Nanobody variants against NAD(P)H-dependent oxidoreductase subunit E

This site asks a binder to cover leucine and isoleucine side chains while accommodating the charged groups and exposed backbone that lie among them. It is formed by helices and loops of the target, NAD(P)H-dependent oxidoreductase subunit E from Pseudomonadota. All structures and changes in binding described here are computed predictions, not measurements.

Target sequence, possibly a single domain: MSDIAKPTMAAYDRYVLVCAGKNCTHHGEGPALYEELKTKLKQLGLTEGKIVIKRGKVHCFGVCTAGPLLCVQPDGVWYYAVDSERLDKIIDMHLIGGQPVTEWVFHQGPRCHA

Starting nanobody: EVQLVESGGGLVQPGGSLTLSCAASGFTPSIIEMAWYRQAPGKKRELVAGVIGDYSRSYMDSVKGRFTISRDNAKNSVYLQMNSLRAEDTAVYYCAAGPTVSEEFDYWGQGTLVTVSS

Predicted complex (target, then binder):
């Protein structure tokens, strides 16, 4: 069997994932939100160099309601019903300012320890 | 328009400390990156320290361990705590800010003079 070279990943500060599946929304809101996130992070200079916020889309988070769904890692913060206005505030308050927008958080994990 | 106002400069003896402050007002657009630069007479302006949102603090090599940059996002203020000051730290210190993370800053303060002399 030929060996497959182990890939490398450049350092990054946060990873933002968006549910692009059809079960969380009904009109393509997930994929649209992902493209908006991608564009905004690039415009702000947050995708390379001094600060790197990676983004991606997934088919399903296993939470198939109240989309668009978005999570921020490694923080472990999960947001629901994220439209364009909420996305802007999440970028400003959380991704830049370090403060989750708690009114739109539905989970913080992976596990809660007192 | 964004306006940056520095304060806290002055005369200090070698080994002393100063805290510089910079207050930003008029936030359209939002400020993401803030930094301190300095310029000594006859020298080029140089980056001293920078901070991006709640992320990394960066420092020029000659000030590491002596200077600390911090940011108060609620007040849109940036501070430079300068300890163990040396004669070579004498310069006009400028606050800079930008709405994106880029190679150049959009907004600059008027500067505050720091003199380190016995």

Numbering runs sequentially along each chain rather than by an antibody scheme. The starting binder meets the target through CDR1 (I32, E33), CDR2 (I52, D54, Y55) and CDR3 (T100, V101, S102). Every mutation is in the binder, and each candidate is built from and compared with the incumbent, the best design so far.

1. E33D+D54K+Y55F. Binder E33 forms a salt bridge with target K50, and D54 makes a backbone hydrogen bond with target I96. Binder Y55 rests against target D13, R14, I51 and L95, hydrogen-bonding to R14 and the L95 backbone. The candidate ranks worse. It has no reliable modelled placement; the shorter acid, reversed charge or missing hydroxyl could each be responsible.

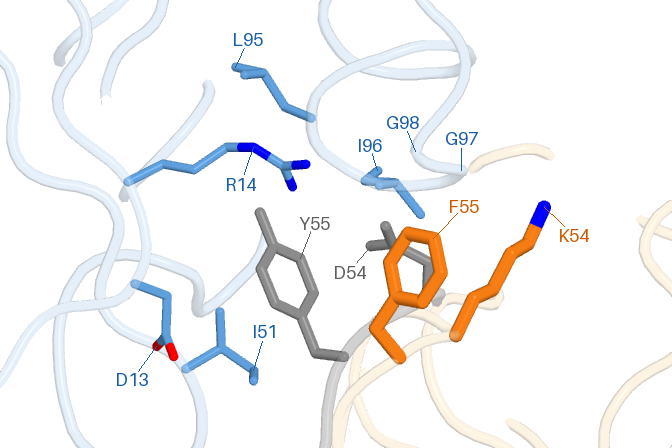
Y55F and D54K overlaid on the incumbent's pose near target R14, L95 and I96, with old side chains gray, new ones orange and target residues blue. The close-ups each come from a single predicted structure, whose polar contacts are dashed; the text goes by what most predictions agree on, which may be fewer bonds.

2. G98S+V101A. Binder G98 has no steady contact, while V101 pairs its backbone with that of target L44 and lies against G45 and K50. Predicted affinity is lower. The binding geometry is uncertain, but alanine may cover too little of this target loop.

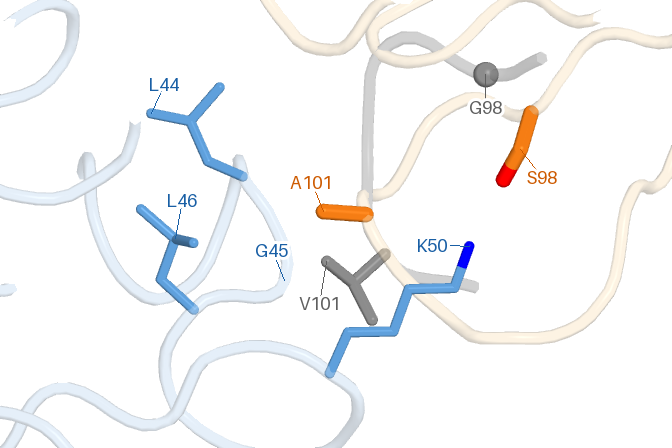
V101A and G98S with target L44, G45, L46 and K50.

3. I32A+T100M. Both original residues touch target L44, and I32 also reaches target I96. The result is a poorer predicted binder, with no dependable pose. Lost nonpolar contact at 32 or the longer side chain at 100 might explain it.

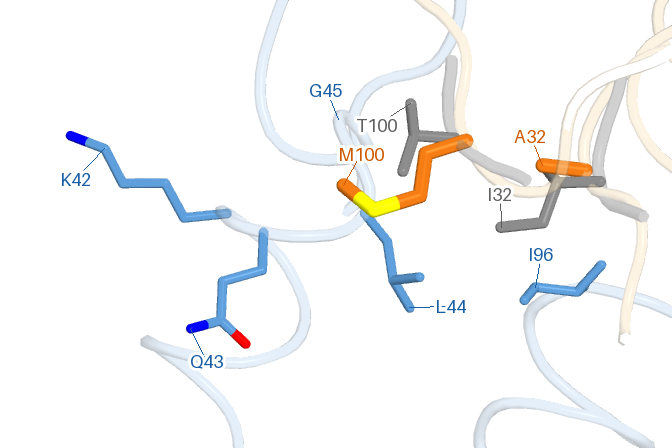
I32A and T100M overlaid on the incumbent's pose near target L44 and I96.

4. I52F+S102Y. Binder I52 sits against target K50 and I51, and the binder's S102 backbone hydrogen-bonds to that lysine. The pair is computed to be unfavorable. New contacts cannot be assigned, though two aromatic rings could crowd the lysine's surroundings.

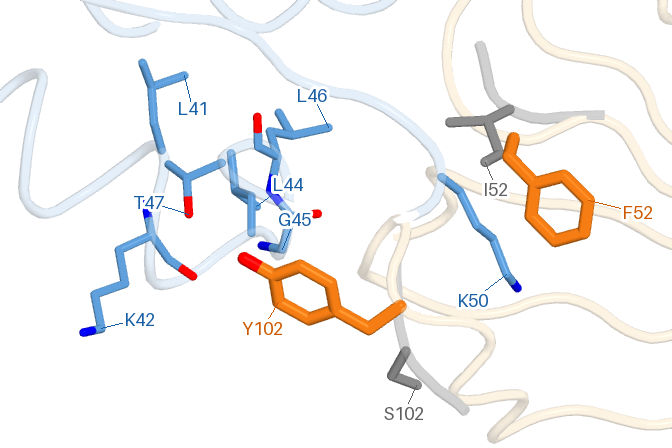
S102Y and I52F superimposed on the incumbent's pose near target L44, L46 and K50.

5. P99L+V101L. Binder P99 only grazes target L44, the residue to which V101 makes its backbone hydrogen bond. This candidate is expected to be a weaker binder, and its placement is unresolved. Removing proline may loosen CDR3, or leucine may fit less well than valine.

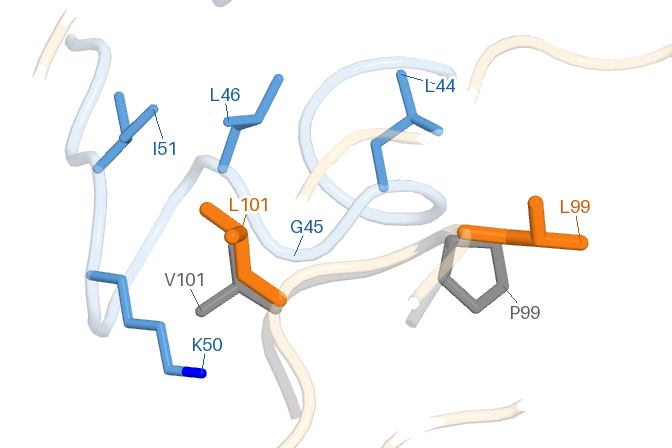
V101L and P99L with target L44, G45 and K50.

6. I52T+Y55W+S102D. Binder I52 and S102 both meet target K50, while Y55 covers the patch around target R14 and L95. The combination ranks worse, leaving the start as the incumbent. No trustworthy pose emerges; reduced nonpolar surface at 52 and loss of the tyrosine hydroxyl are possible costs.

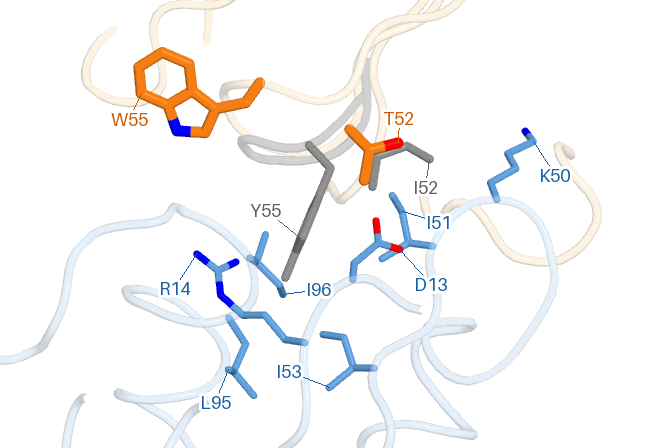
Y55W and I52T overlaid on the incumbent's pose near target R14, K50, I51 and L95.

7. D54G+Y55N+S56R. Binder D54 lies along target I96, G97 and G98, Y55 hydrogen-bonds to target R14 and L95, and S56 just brushes target I51. Predicted affinity is higher, and this becomes the incumbent. The pose shifts: R56 lies against target I51 and I96 and hydrogen-bonds to the I96 backbone, the G54 backbone bonds to target D92, and N55 skims target M93. Binder I52 trades target K50 for I96, and V101 trades target G45 for L46. Arginine's long stem and polar tip plausibly suit this mixed surface, but no single mutation can be credited.

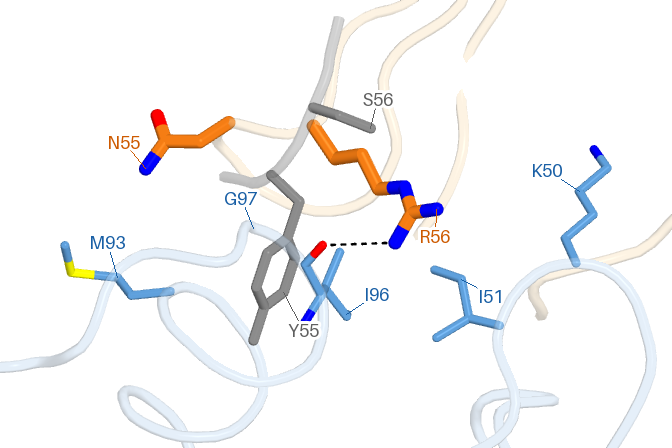
Y55N and S56R near target I51, M93 and I96, with the old binder laid onto the new pose.

8. I52E+G53A+P99A. Binder I52 now contacts target I51 and I96. G53 lightly touches target D92 and I96, as P99 does target Q43 and L44. The candidate ranks far worse and cannot be placed with confidence. A charge set against two isoleucines is a likely liability, though either alanine may contribute.

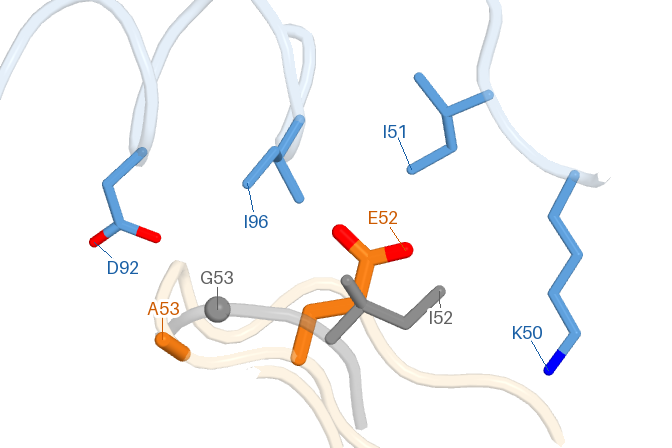
I52E and G53A superimposed on the incumbent's pose near target I51, D92 and I96.

9. G54S+S58T. Binder G54 reaches target D92 through its backbone, and S58 makes no lasting contact. This is a far better predicted binder, and both mutations are carried forward. S54 keeps the backbone bond and adds a side-chain hydrogen bond to target D92, while binder E103 gains contact with target K50. Since T58 has no steady target contact either, the serine hydroxyl is the likelier cause, although it is not tested alone.

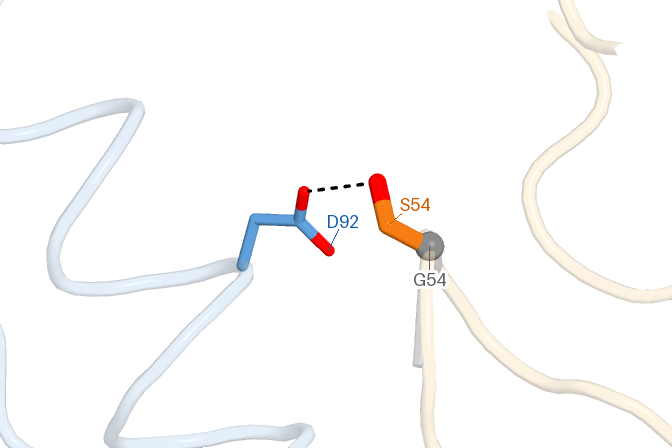
G54S beside target D92.

10. S54R+R56Y+E103K. Binder S54 bonds to target D92, R56 spans target I51 and I96, and E103 touches target K50. Predicted affinity is far lower, with no clear binding geometry. The CDR2 hydrogen bonds may be lost, and a lysine at 103 could repel the target's lysine.

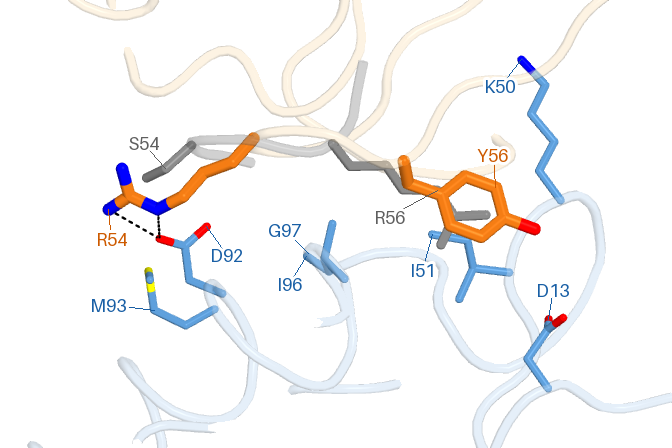
R56Y and S54R with target I51, D92 and I96.

11. E33F+R56V+E103Y. Both binder glutamates meet target K50, E33 through its salt bridge, and R56 bonds to the backbone of target I96. The set is computed to be highly unfavorable. Its pose is undetermined, but it removes both acids near the lysine, and valine cannot supply arginine's hydrogen bond; either loss could matter.

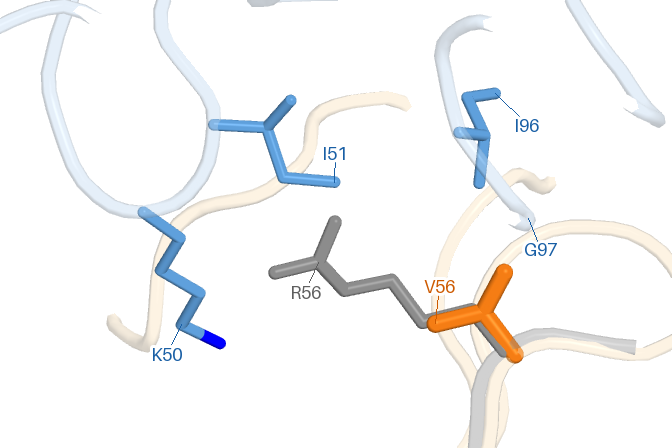
R56V overlaid on the incumbent's pose near target I51 and I96.

12. E33W+R56F+V101Y. Binder E33 pairs with target K50, R56 covers target I51 and I96, and V101 nestles against target L46 and K50. A much weaker binder is expected. No placement is convincing, perhaps because the rings remove polar interactions while adding bulk.

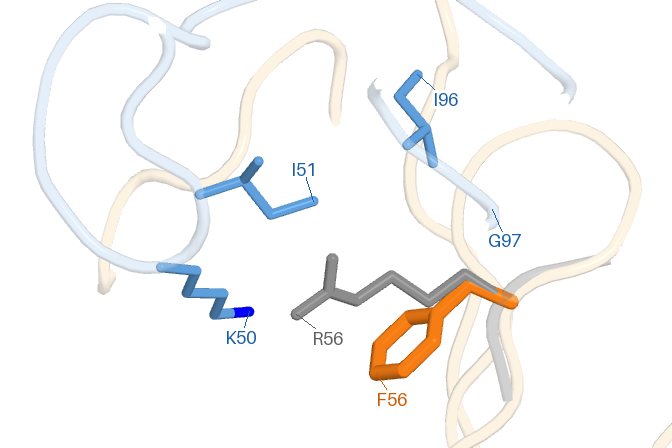
R56F superimposed on the incumbent's pose near target K50, I51 and I96.

13. N55Y+G98S+T100I. In the incumbent, N55 hydrogen-bonds to target Q99, binder G98 has no steady partner, and T100 touches target L44. Predicted affinity is about the same, so the incumbent stays. Y55 hydrogen-bonds to target K89 and lies against K89, D92 and M93. Binder I100 still meets target L44, and S98 finds no steady partner. The new contacts may simply offset the lost one. G98S appears tolerable here, which points tentatively to V101A as the cost in candidate 2.

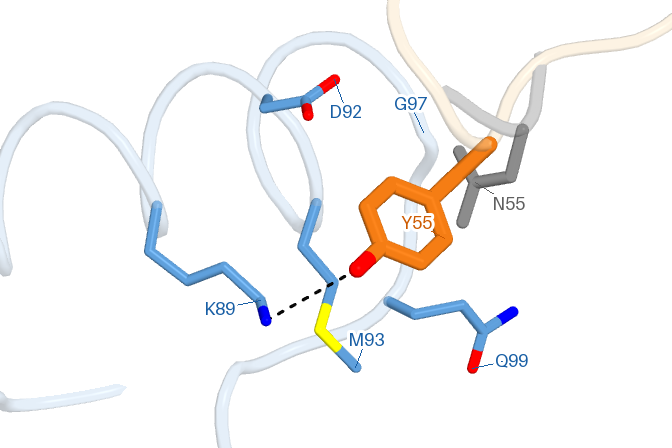
N55Y with target K89, D92, M93 and Q99.

14. E33W+G53H. Binder E33 supplies the salt bridge to target K50, and G53 makes glancing contact with target D92 and I96. The candidate is a far poorer predicted binder, without a reliable pose. Losing the charge pair is one plausible cause, and crowding at 53 is another.

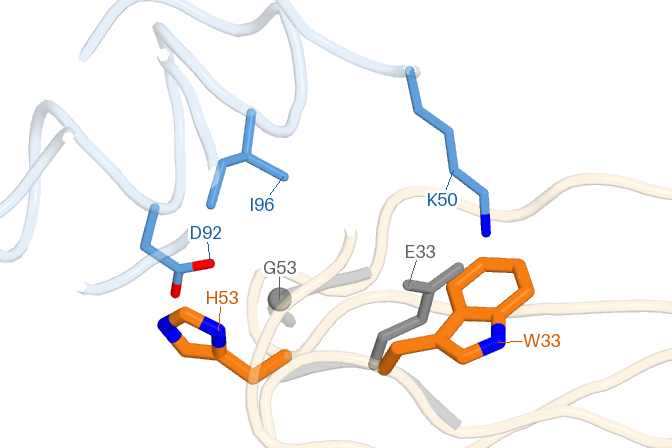
E33W and G53H overlaid on the incumbent's pose near target K50, D92 and I96.

15. R56L+V101H. Binder R56 and V101 hydrogen-bond to the target backbone at I96 and L44, respectively. The pair ranks far worse, and its contacts remain uncertain. Leucine lacks arginine's hydrogen-bonding tip, and histidine may be too large or polar for valine's place.

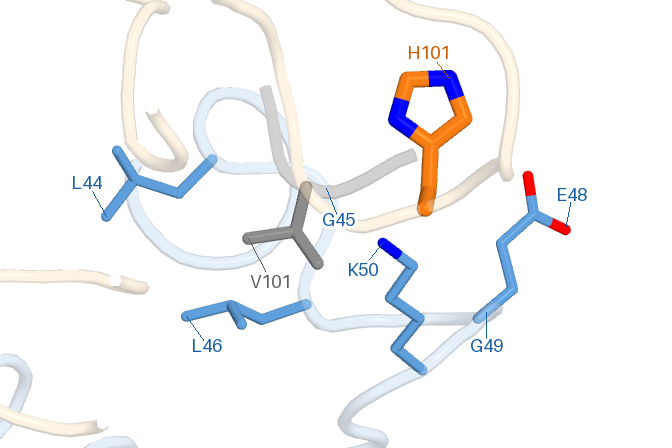
V101H with target L44, L46 and K50.

16. E33Y+R56M. Binder E33 balances the charge of target K50, while R56 both covers target I96 and bonds to its backbone. Predicted affinity is much lower. In a shifted pose, M56 still lies against target I51 and I96 but makes no hydrogen bond. Y33 scarcely reaches target K50, and binder V101, S102 and E103 lose their contacts with it. This suggests that nonpolar contact cannot replace the two polar interactions, though their separate costs are unknown.

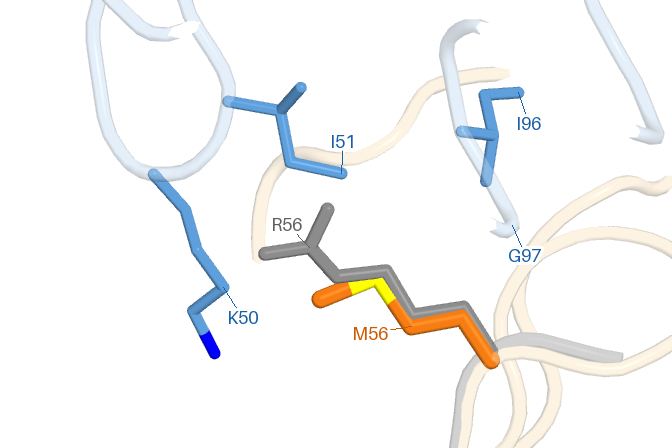
R56M with target K50, I51, I96 and G97.

The best design overall is candidate 9, which differs from the start by D54S+Y55N+S56R+S58T. It ranks far better than the start, and its interface is predicted with moderate confidence.

Final sequence: EVQLVESGGGLVQPGGSLTLSCAASGFTPSIIEMAWYRQAPGKKRELVAGVIGSNRRTYMDSVKGRFTISRDNAKNSVYLQMNSLRAEDTAVYYCAAGPTVSEEFDYWGQGTLVTVSS

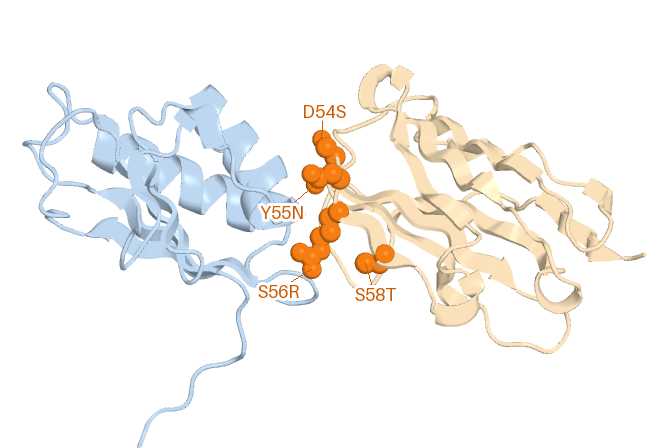
The whole final complex, with the target pale blue, the binder pale orange and side chains that differ from the start as orange spheres.

The predictions favor a binder that surrounds target K50, with a glutamate at 33 for the salt bridge, supported by V101, E103 and the S102 backbone. Binder I32 and T100 cover target L44, and a compact valine at 101 pairs with its backbone. In CDR2, they favor isoleucine at 52 against target I51 and I96, a small hydrogen-bonding serine at 54 for target D92, and arginine at 56 to combine nonpolar contact with a bond to the target backbone.

In this pose, binder positions 55 and 100 appear to allow some variation. The predictions argue against replacing the binder's E33, I52, R56 or V101, or enlarging G53, especially with bulky rings, although these warnings all rest on mutations made in combination.